Minibinder variants against an archaeal riboflavin kinase

The site on this riboflavin kinase from Candidatus Nanohaloarchaea poses a problem of mixed chemistry. Basic, acidic and hydrophobic side chains lie close together across helix, strand and loop, among exposed backbone groups. A binder has to cover the nonpolar parts while compensating the polar groups for the water it displaces.

Target sequence: MKIEGNVFSGMNVAEEYLGMKQYQRKIKNITGFKPFPGTLNLRSNEEKVKNALNQVDSVRISSFSFEGKKYSGIDVYPATVQGHDAAVLRMDVTDYGPEVVEIAAKDKLRETLGIEDGDKVKVDLDDTFHDD

Starting binder, 94 residues: SAAEKADKAADEKMHAEFKAEMEGLLAEIMSAKSNSKEVKEKKAEAQKIAKKLEKLHASDDYSDEAQDKIEDLLIKLFLLRREVRKAVREERQQ

A model of the two together, with the target as the first chain:
Amino acid sequence: MKIEGNVFSGMNVAEEYLGMKQYQRKIKNITGFKPFPGTLNLRSNEEKVKNALNQVDSVRISSFSFEGKKYSGIDVYPATVQGHDAAVLRMDVTDYGPEVVEIAAKDKLRETLGIEDGDKVKVDLDDTFHDD
Amino acid sequence: SAAEKADKAADEKMHAEFKAEMEGLLAEIMSAKSNSKEVKEKKAEAQKIAKKLEKLHASDDYSDEAQDKIEDLLIKLFLLRREVRKAVREERQQ
Repeated sequence: MKIEGNVFSGMNVAEEYLGMKQYQRKIKNITGFKPFPGTLNLRSNEEKVKNALNQVDSVRISSFSFEGKKYSGIDVYPATVQGHDAAVLRMDVTDYGPEVVEIAAKDKLRETLGIEDGDKVKVDLDDTFHDD
Repeated sequence: SAAEKADKAADEKMHAEFKAEMEGLLAEIMSAKSNSKEVKEKKAEAQKIAKKLEKLHASDDYSDEAQDKIEDLLIKLFLLRREVRKAVREERQQ
């Protein structure tokens, strides 16, 4: 399944969560990579995103507590972007609408792929885990 | 104290939620309609993981470390459910 959208610069709230060792370890357990602490954000079509995500199974990170604080859960959809290992993240708590696609990857994709705001990006959703 | 009772109640609720999630995942995996060796092996692995989760839940250990172990095992169950669903879909497409 493919999702297509245009790159934008959002509020970088995922940087805090993706920088946490707990989220990094859990994402590595799912995807095989430790994420760069930031996301590539796409604005897409809400109905197309919903349809694509409904056709693949996510792997869930349930909400958890650490040092007396509760951290929200994430649905993780393993993916690739131009041959790079990635994942679509759907956080339980987000300021974004359903048309926004947040992408985590091992590397900072903007720099690795030379991506700028407004660029069109395609994300390939994968049905298999740890396939390397 | 009231604060200590509230913390204990919150921990017990979280454990109950994890247990319910484990039970739902296991039930779905075990109900998959397939005679394939692949699915049978994944069902056996899911049962092993469920036994580890049951042991952790019975310990009444609410530490961050215990919660991490529970979460890692739940992630393995989610991965198994995805693999079982994929295997069943592929069997139906043949």

Structures and binding changes here are computed, not measured, with each outcome reflecting how a prediction model rates the variant's interface. Each trial makes one swap in the parent sequence, meaning the best binder up to that point.

1. I75D puts a carboxylate in binder helix 3, where isoleucine rests against target K26 and I30. The variant scores below the parent sequence and is dropped. It cannot be placed on the target with confidence, so its contacts are unknown. The likely cost is burying a charge where a hydrocarbon side chain meets a largely nonpolar surface.

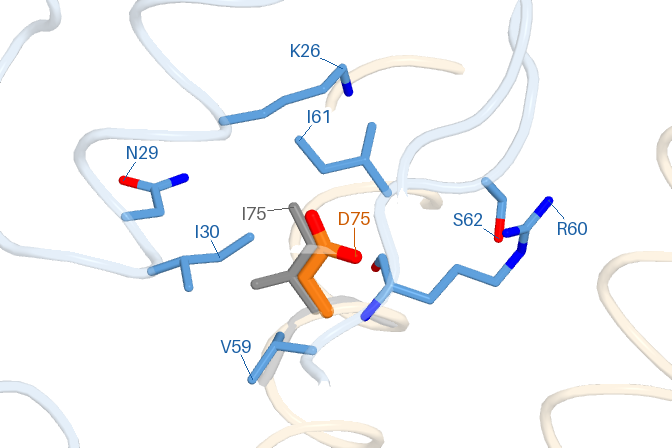
I75D laid onto the parent's pose, with the old side chain gray, the new one orange and target residues, including K26, I30 and V59, blue. Only one of the repeated predictions is pictured each time, with dashes for its possible hydrogen bonds; only those that persist from model to model count as bonds in the text.

2. E71D shortens an acid in helix 3 that only grazes target K26, S62, S63 and F64. The modelled interaction gets much stronger, and the variant becomes the parent sequence. The aspartate forms a salt bridge with K26 and sits against S62, hydrogen bonding to its side chain and backbone. Binder I75 also gains contact with target V59, and binder R81 pairs with target D57. Removing one methylene probably holds the same charge in a better position.

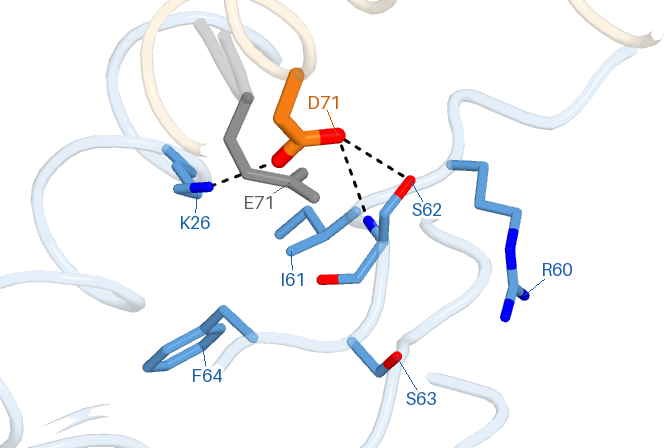
E71D beside target K26, S62, S63 and F64.

3. R82H replaces a helix 3 arginine that pairs with target D126, hydrogen bonds to the D57 backbone and lies against D57, P78 and T128. The swap is predicted to weaken binding, so arginine stays. Histidine finds hydrogen bonds to target D57 and the D127 backbone, but the D126 salt bridge goes, as does the one from binder R81. A short, mostly neutral ring seems a poorer match for these acidic loops.

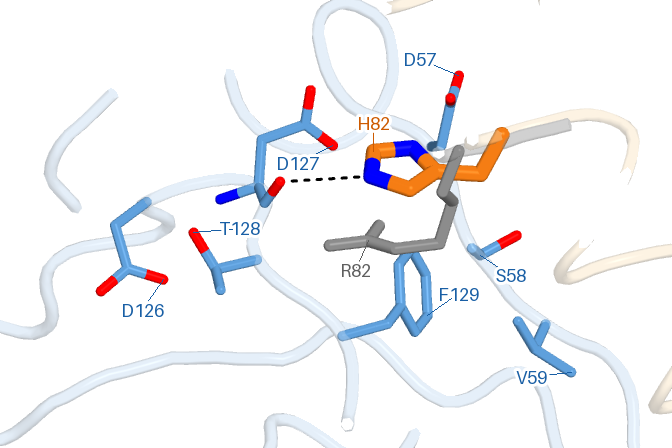
R82H among target D57, D126, D127 and F129.

4. F78Y adds a hydroxyl to the helix 3 ring that covers target V59 and R60. This is expected to help, and it is carried forward. Tyrosine covers the same residues, while binder R81 and R82 lose salt bridges, so the contacts do not explain the gain. A polar tip may simply suit a partly exposed ring.

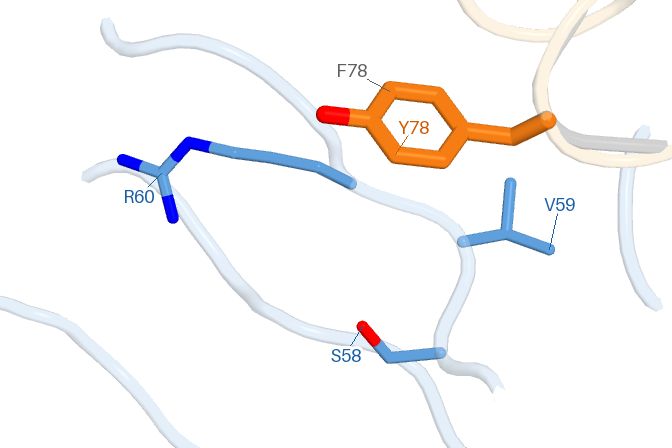
F78Y beside target S58, V59 and R60.

5. A2E places an acid near the start of helix 1, where alanine has no lasting contact with the target. The variant scores about level with the parent sequence and is not kept. Glutamate finds no steady partner either, presumably because it is too far from the site.

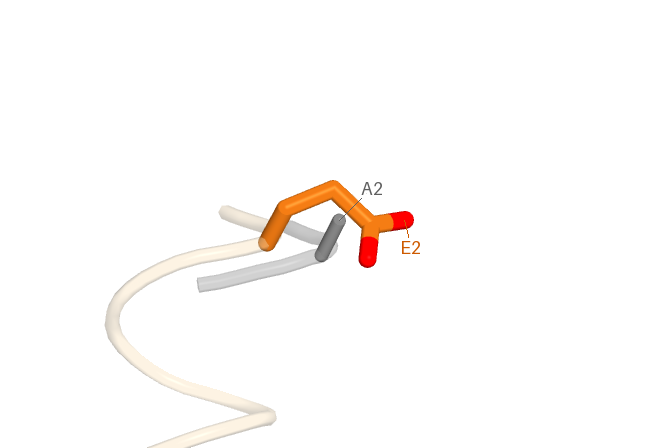
A2E, with no target residue close enough to draw.

6. E21K reverses the charge of a helix 1 residue that brushes target R60 and S62. The modelled interaction gets weaker, and the parent sequence stands. Lysine hydrogen bonds to the backbone of target S58, but the binder shifts, parting its F18 from target S62 and its I75 from target K26. A positive charge near R60 may disfavor the original placement.

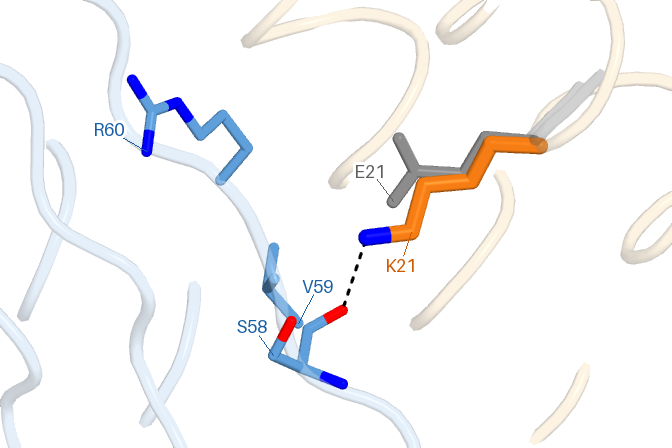
E21K near target S58, V59 and R60, with the old binder laid onto the new pose.

7. L79A trims the helix 3 leucine that leans on target V59. The variant scores far below the parent sequence and is set aside. No reliable placement emerges for it. A methyl group probably cannot fill the space beside V59, leaving a gap in the hydrophobic part of the interface.

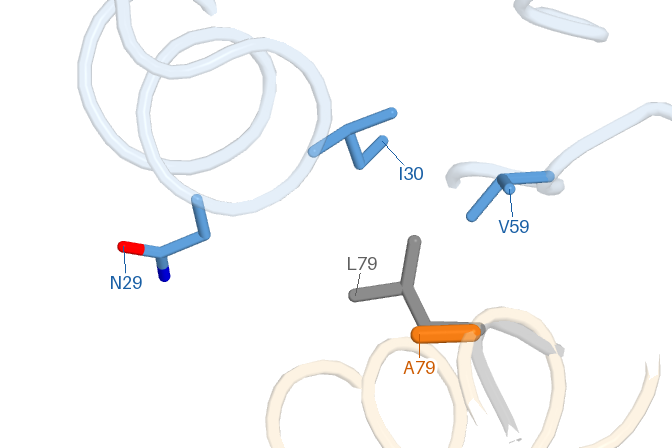
L79A laid onto the parent's pose, near target N29, I30 and V59.

8. D71E lengthens the helix 3 aspartate that pairs with target K26 and hydrogen bonds to S62. It is predicted to weaken binding sharply, so aspartate remains. Glutamate still pairs with K26 but gives up S62, and binder D72 loses its own salt bridge to K26. As in trial 2, the reach of the acid appears to matter even at equal charge.

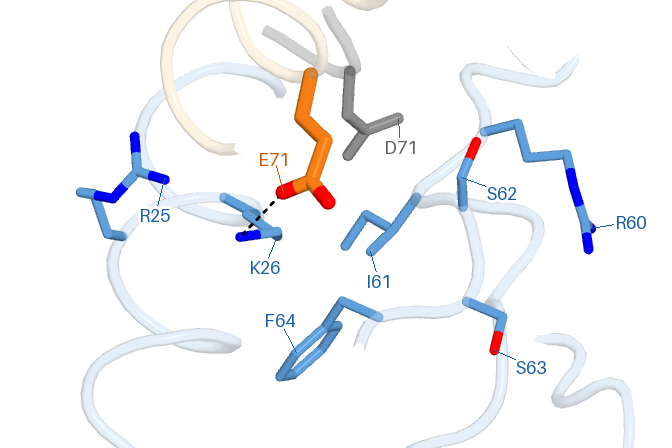
D71E with target R25, K26 and S62.

9. R82V puts a small branched side chain in helix 3, where arginine hydrogen bonds to the backbones of target D57 and D126 and touches P78 and D127. This is expected to hurt and is not adopted. Valine touches target D57 and F129 in a shifted pose. Together with the histidine result, this suggests a need for a long, positively charged hydrogen bond donor.

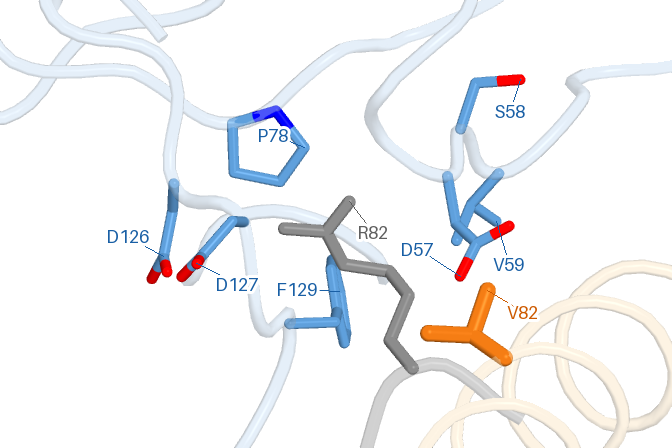
R82V among target D57, P78, D126 and F129.

10. D68W sets a bulky indole in place of the helix 3 acid that bridges target R25 and K26. The modelled interaction gets much weaker, and the swap is discarded. Tryptophan only skims R25, and binder D71 loses its hydrogen bonds to target S62. Added surface apparently cannot replace a complementary charge at this basic patch.

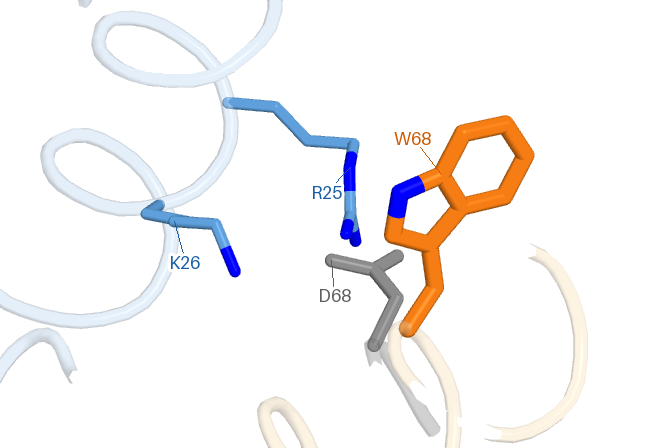
D68W beside target R25 and K26.

11. D64T removes the charge from a helix 3 residue in only light contact with target S65. The variant scores below the parent sequence, which is retained. Threonine has no steady partner, and binder F18 and D71 both lose contacts with target S62. The effect may be indirect, with aspartate helping to seat this end of the helix.

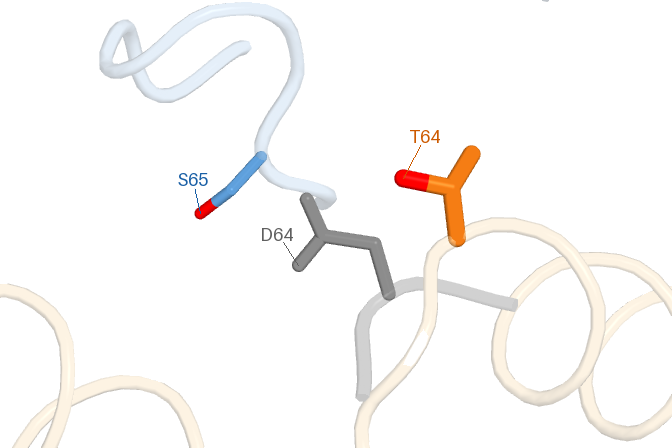
D64T near target S65.

12. E21H introduces a mostly neutral ring in helix 1, where glutamate lies at the fringe of target R60 and S62. The swap is predicted to weaken binding and is left behind. Histidine makes no lasting contact, and the salt bridge from binder D72 to target K26 disappears. Losing the negative charge may be costly even without adding a positive one.

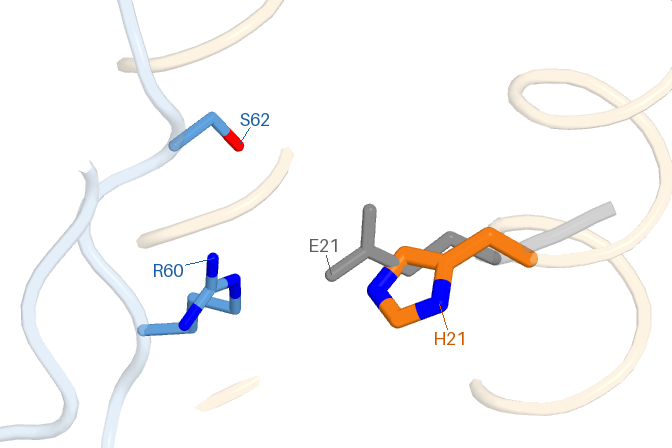
E21H near target R60 and S62.

13. E21R gives a long, basic side chain to the same position, again replacing the glutamate that brushes target R60 and S62. It is expected to hurt, so glutamate stays. Arginine just reaches target S58, the pose moves, and binder I75 leaves target V59. Lysine, histidine and arginine all remove an acid near R60, so a loose electrostatic attraction is a plausible common loss.

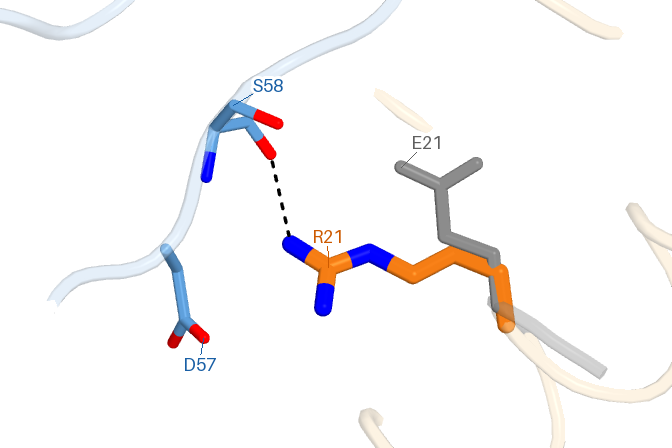
E21R near target D57 and S58, with the old binder laid onto the new pose.

14. F18K exchanges the helix 1 ring resting on target S62 for a flexible chain ending in an amine. The variant scores above the parent sequence and takes its place. Lysine keeps the S62 contact and hydrogen bonds to the backbone of target S63. Binder M14 settles against target S63 and F64, and binder E21 bonds to S62, although binder D71 gives up its bonds there. Closer engagement of helix 1 probably outweighs that loss.

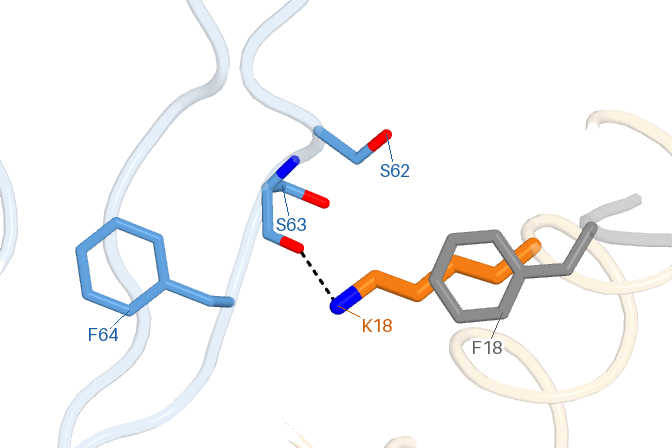
F18K beside target S62, S63 and F64.

15. K18T shortens the lysine that lies along target S62 and bonds to the S63 backbone. The modelled interaction gets far weaker, and lysine is kept. Threonine hardly reaches S62, and the contacts just gained by binder M14 and E21 vanish, even as binder D71 recovers its S62 bonds. Polarity alone seems insufficient without the length to cross the gap.

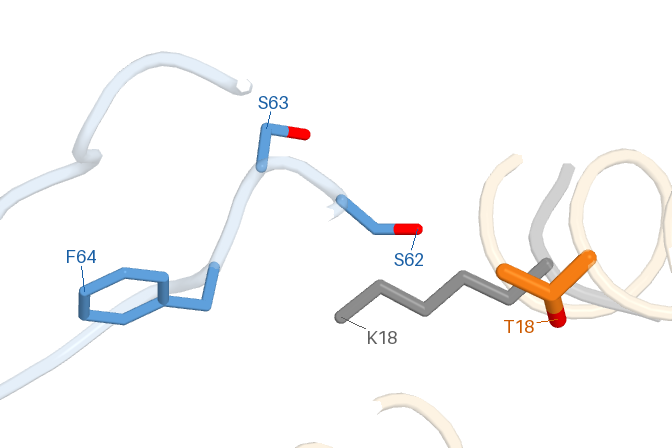
K18T beside target S62, S63 and F64.

16. L79Y enlarges the helix 3 residue that sits against target V59. The swap is predicted to weaken binding, so leucine stays. Tyrosine still meets V59, but binder Q67 loses its hold on target F64 and S65. The ring may nudge the helix out of position, which, alongside the alanine result, points to a preference for medium size.

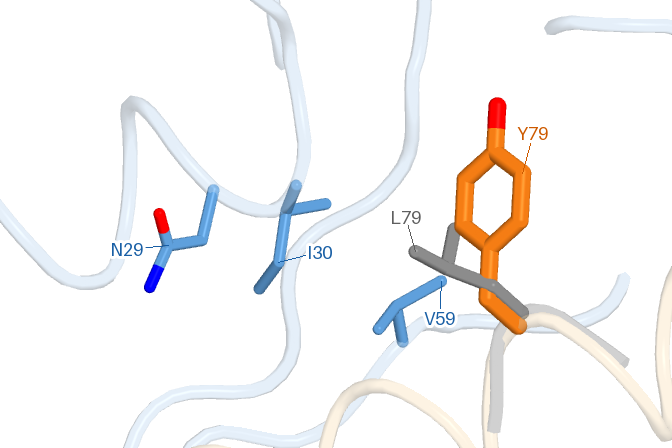
L79Y near target N29, I30 and V59.

17. Y78M trades the helix 3 ring over target V59 and R60 for a flexible thioether. The variant scores far below the parent sequence and is dropped. Methionine touches the same residues, but binder L79 comes off V59 and binder R82 loses its bond to the backbone of target D126. A flat, rigid ring, present in both phenylalanine and tyrosine, may support those neighboring contacts.

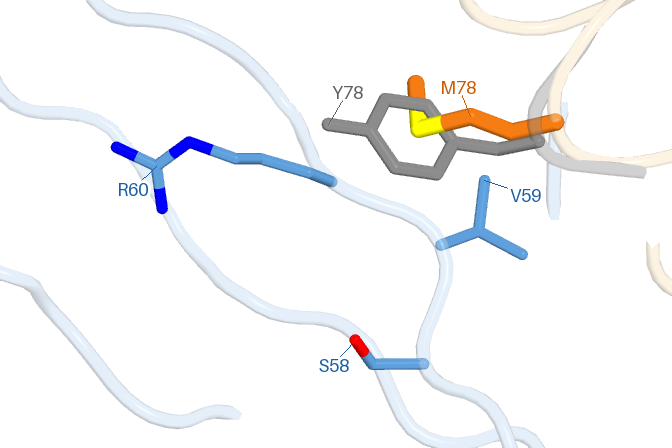
Y78M beside target S58, V59 and R60.

The best design overall carries F18K+E71D+F78Y, scores far above the start and has a confidently predicted interface.

Final sequence: SAAEKADKAADEKMHAEKKAEMEGLLAEIMSAKSNSKEVKEKKAEAQKIAKKLEKLHASDDYSDEAQDKIDDLLIKLYLLRREVRKAVREERQQ

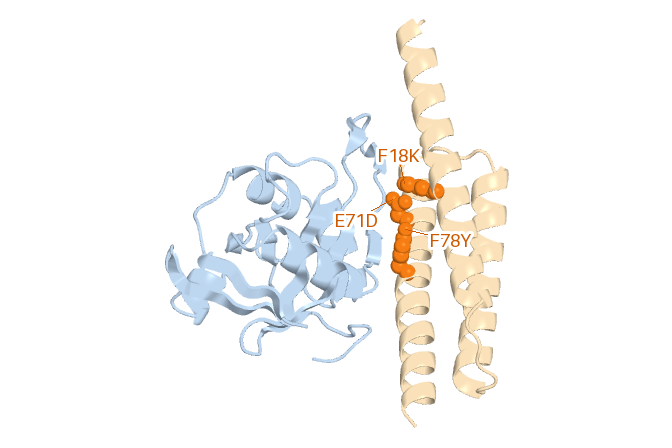
The whole final complex, with the target pale blue, the binder pale orange and the side chains of F18K+E71D+F78Y as orange spheres.

The predictions favor a binder whose helix 3 presents a hydrophobic center between oppositely charged flanks. In the center, binder I75 meets target K26 and I30, while binder Y78 and L79 cover target V59. Position 75 favors a nonpolar side chain, 78 an aromatic ring, with tyrosine ahead of phenylalanine, and 79 the intermediate bulk of leucine.

On one flank, binder D68, D71 and D72 face target R25 and K26, and the shorter acid is strongly preferred at 71. Nearby, binder 64 does better as aspartate than as threonine. On the other flank, binder R82 reaches into the acidic loops around target D57, D126 and D127, alongside binder R85 and K86, which are not varied here. Helix 1 adds an edge along target S62 and S63, best served by lysine at binder 18 and glutamate at 21.

The models disfavor a charge at 75, a much smaller or larger residue at 79, loss of the ring at 78, shorter side chains at 18 or 82, and removal of the acids at 21, 64 or 68, even where their direct contacts look slight.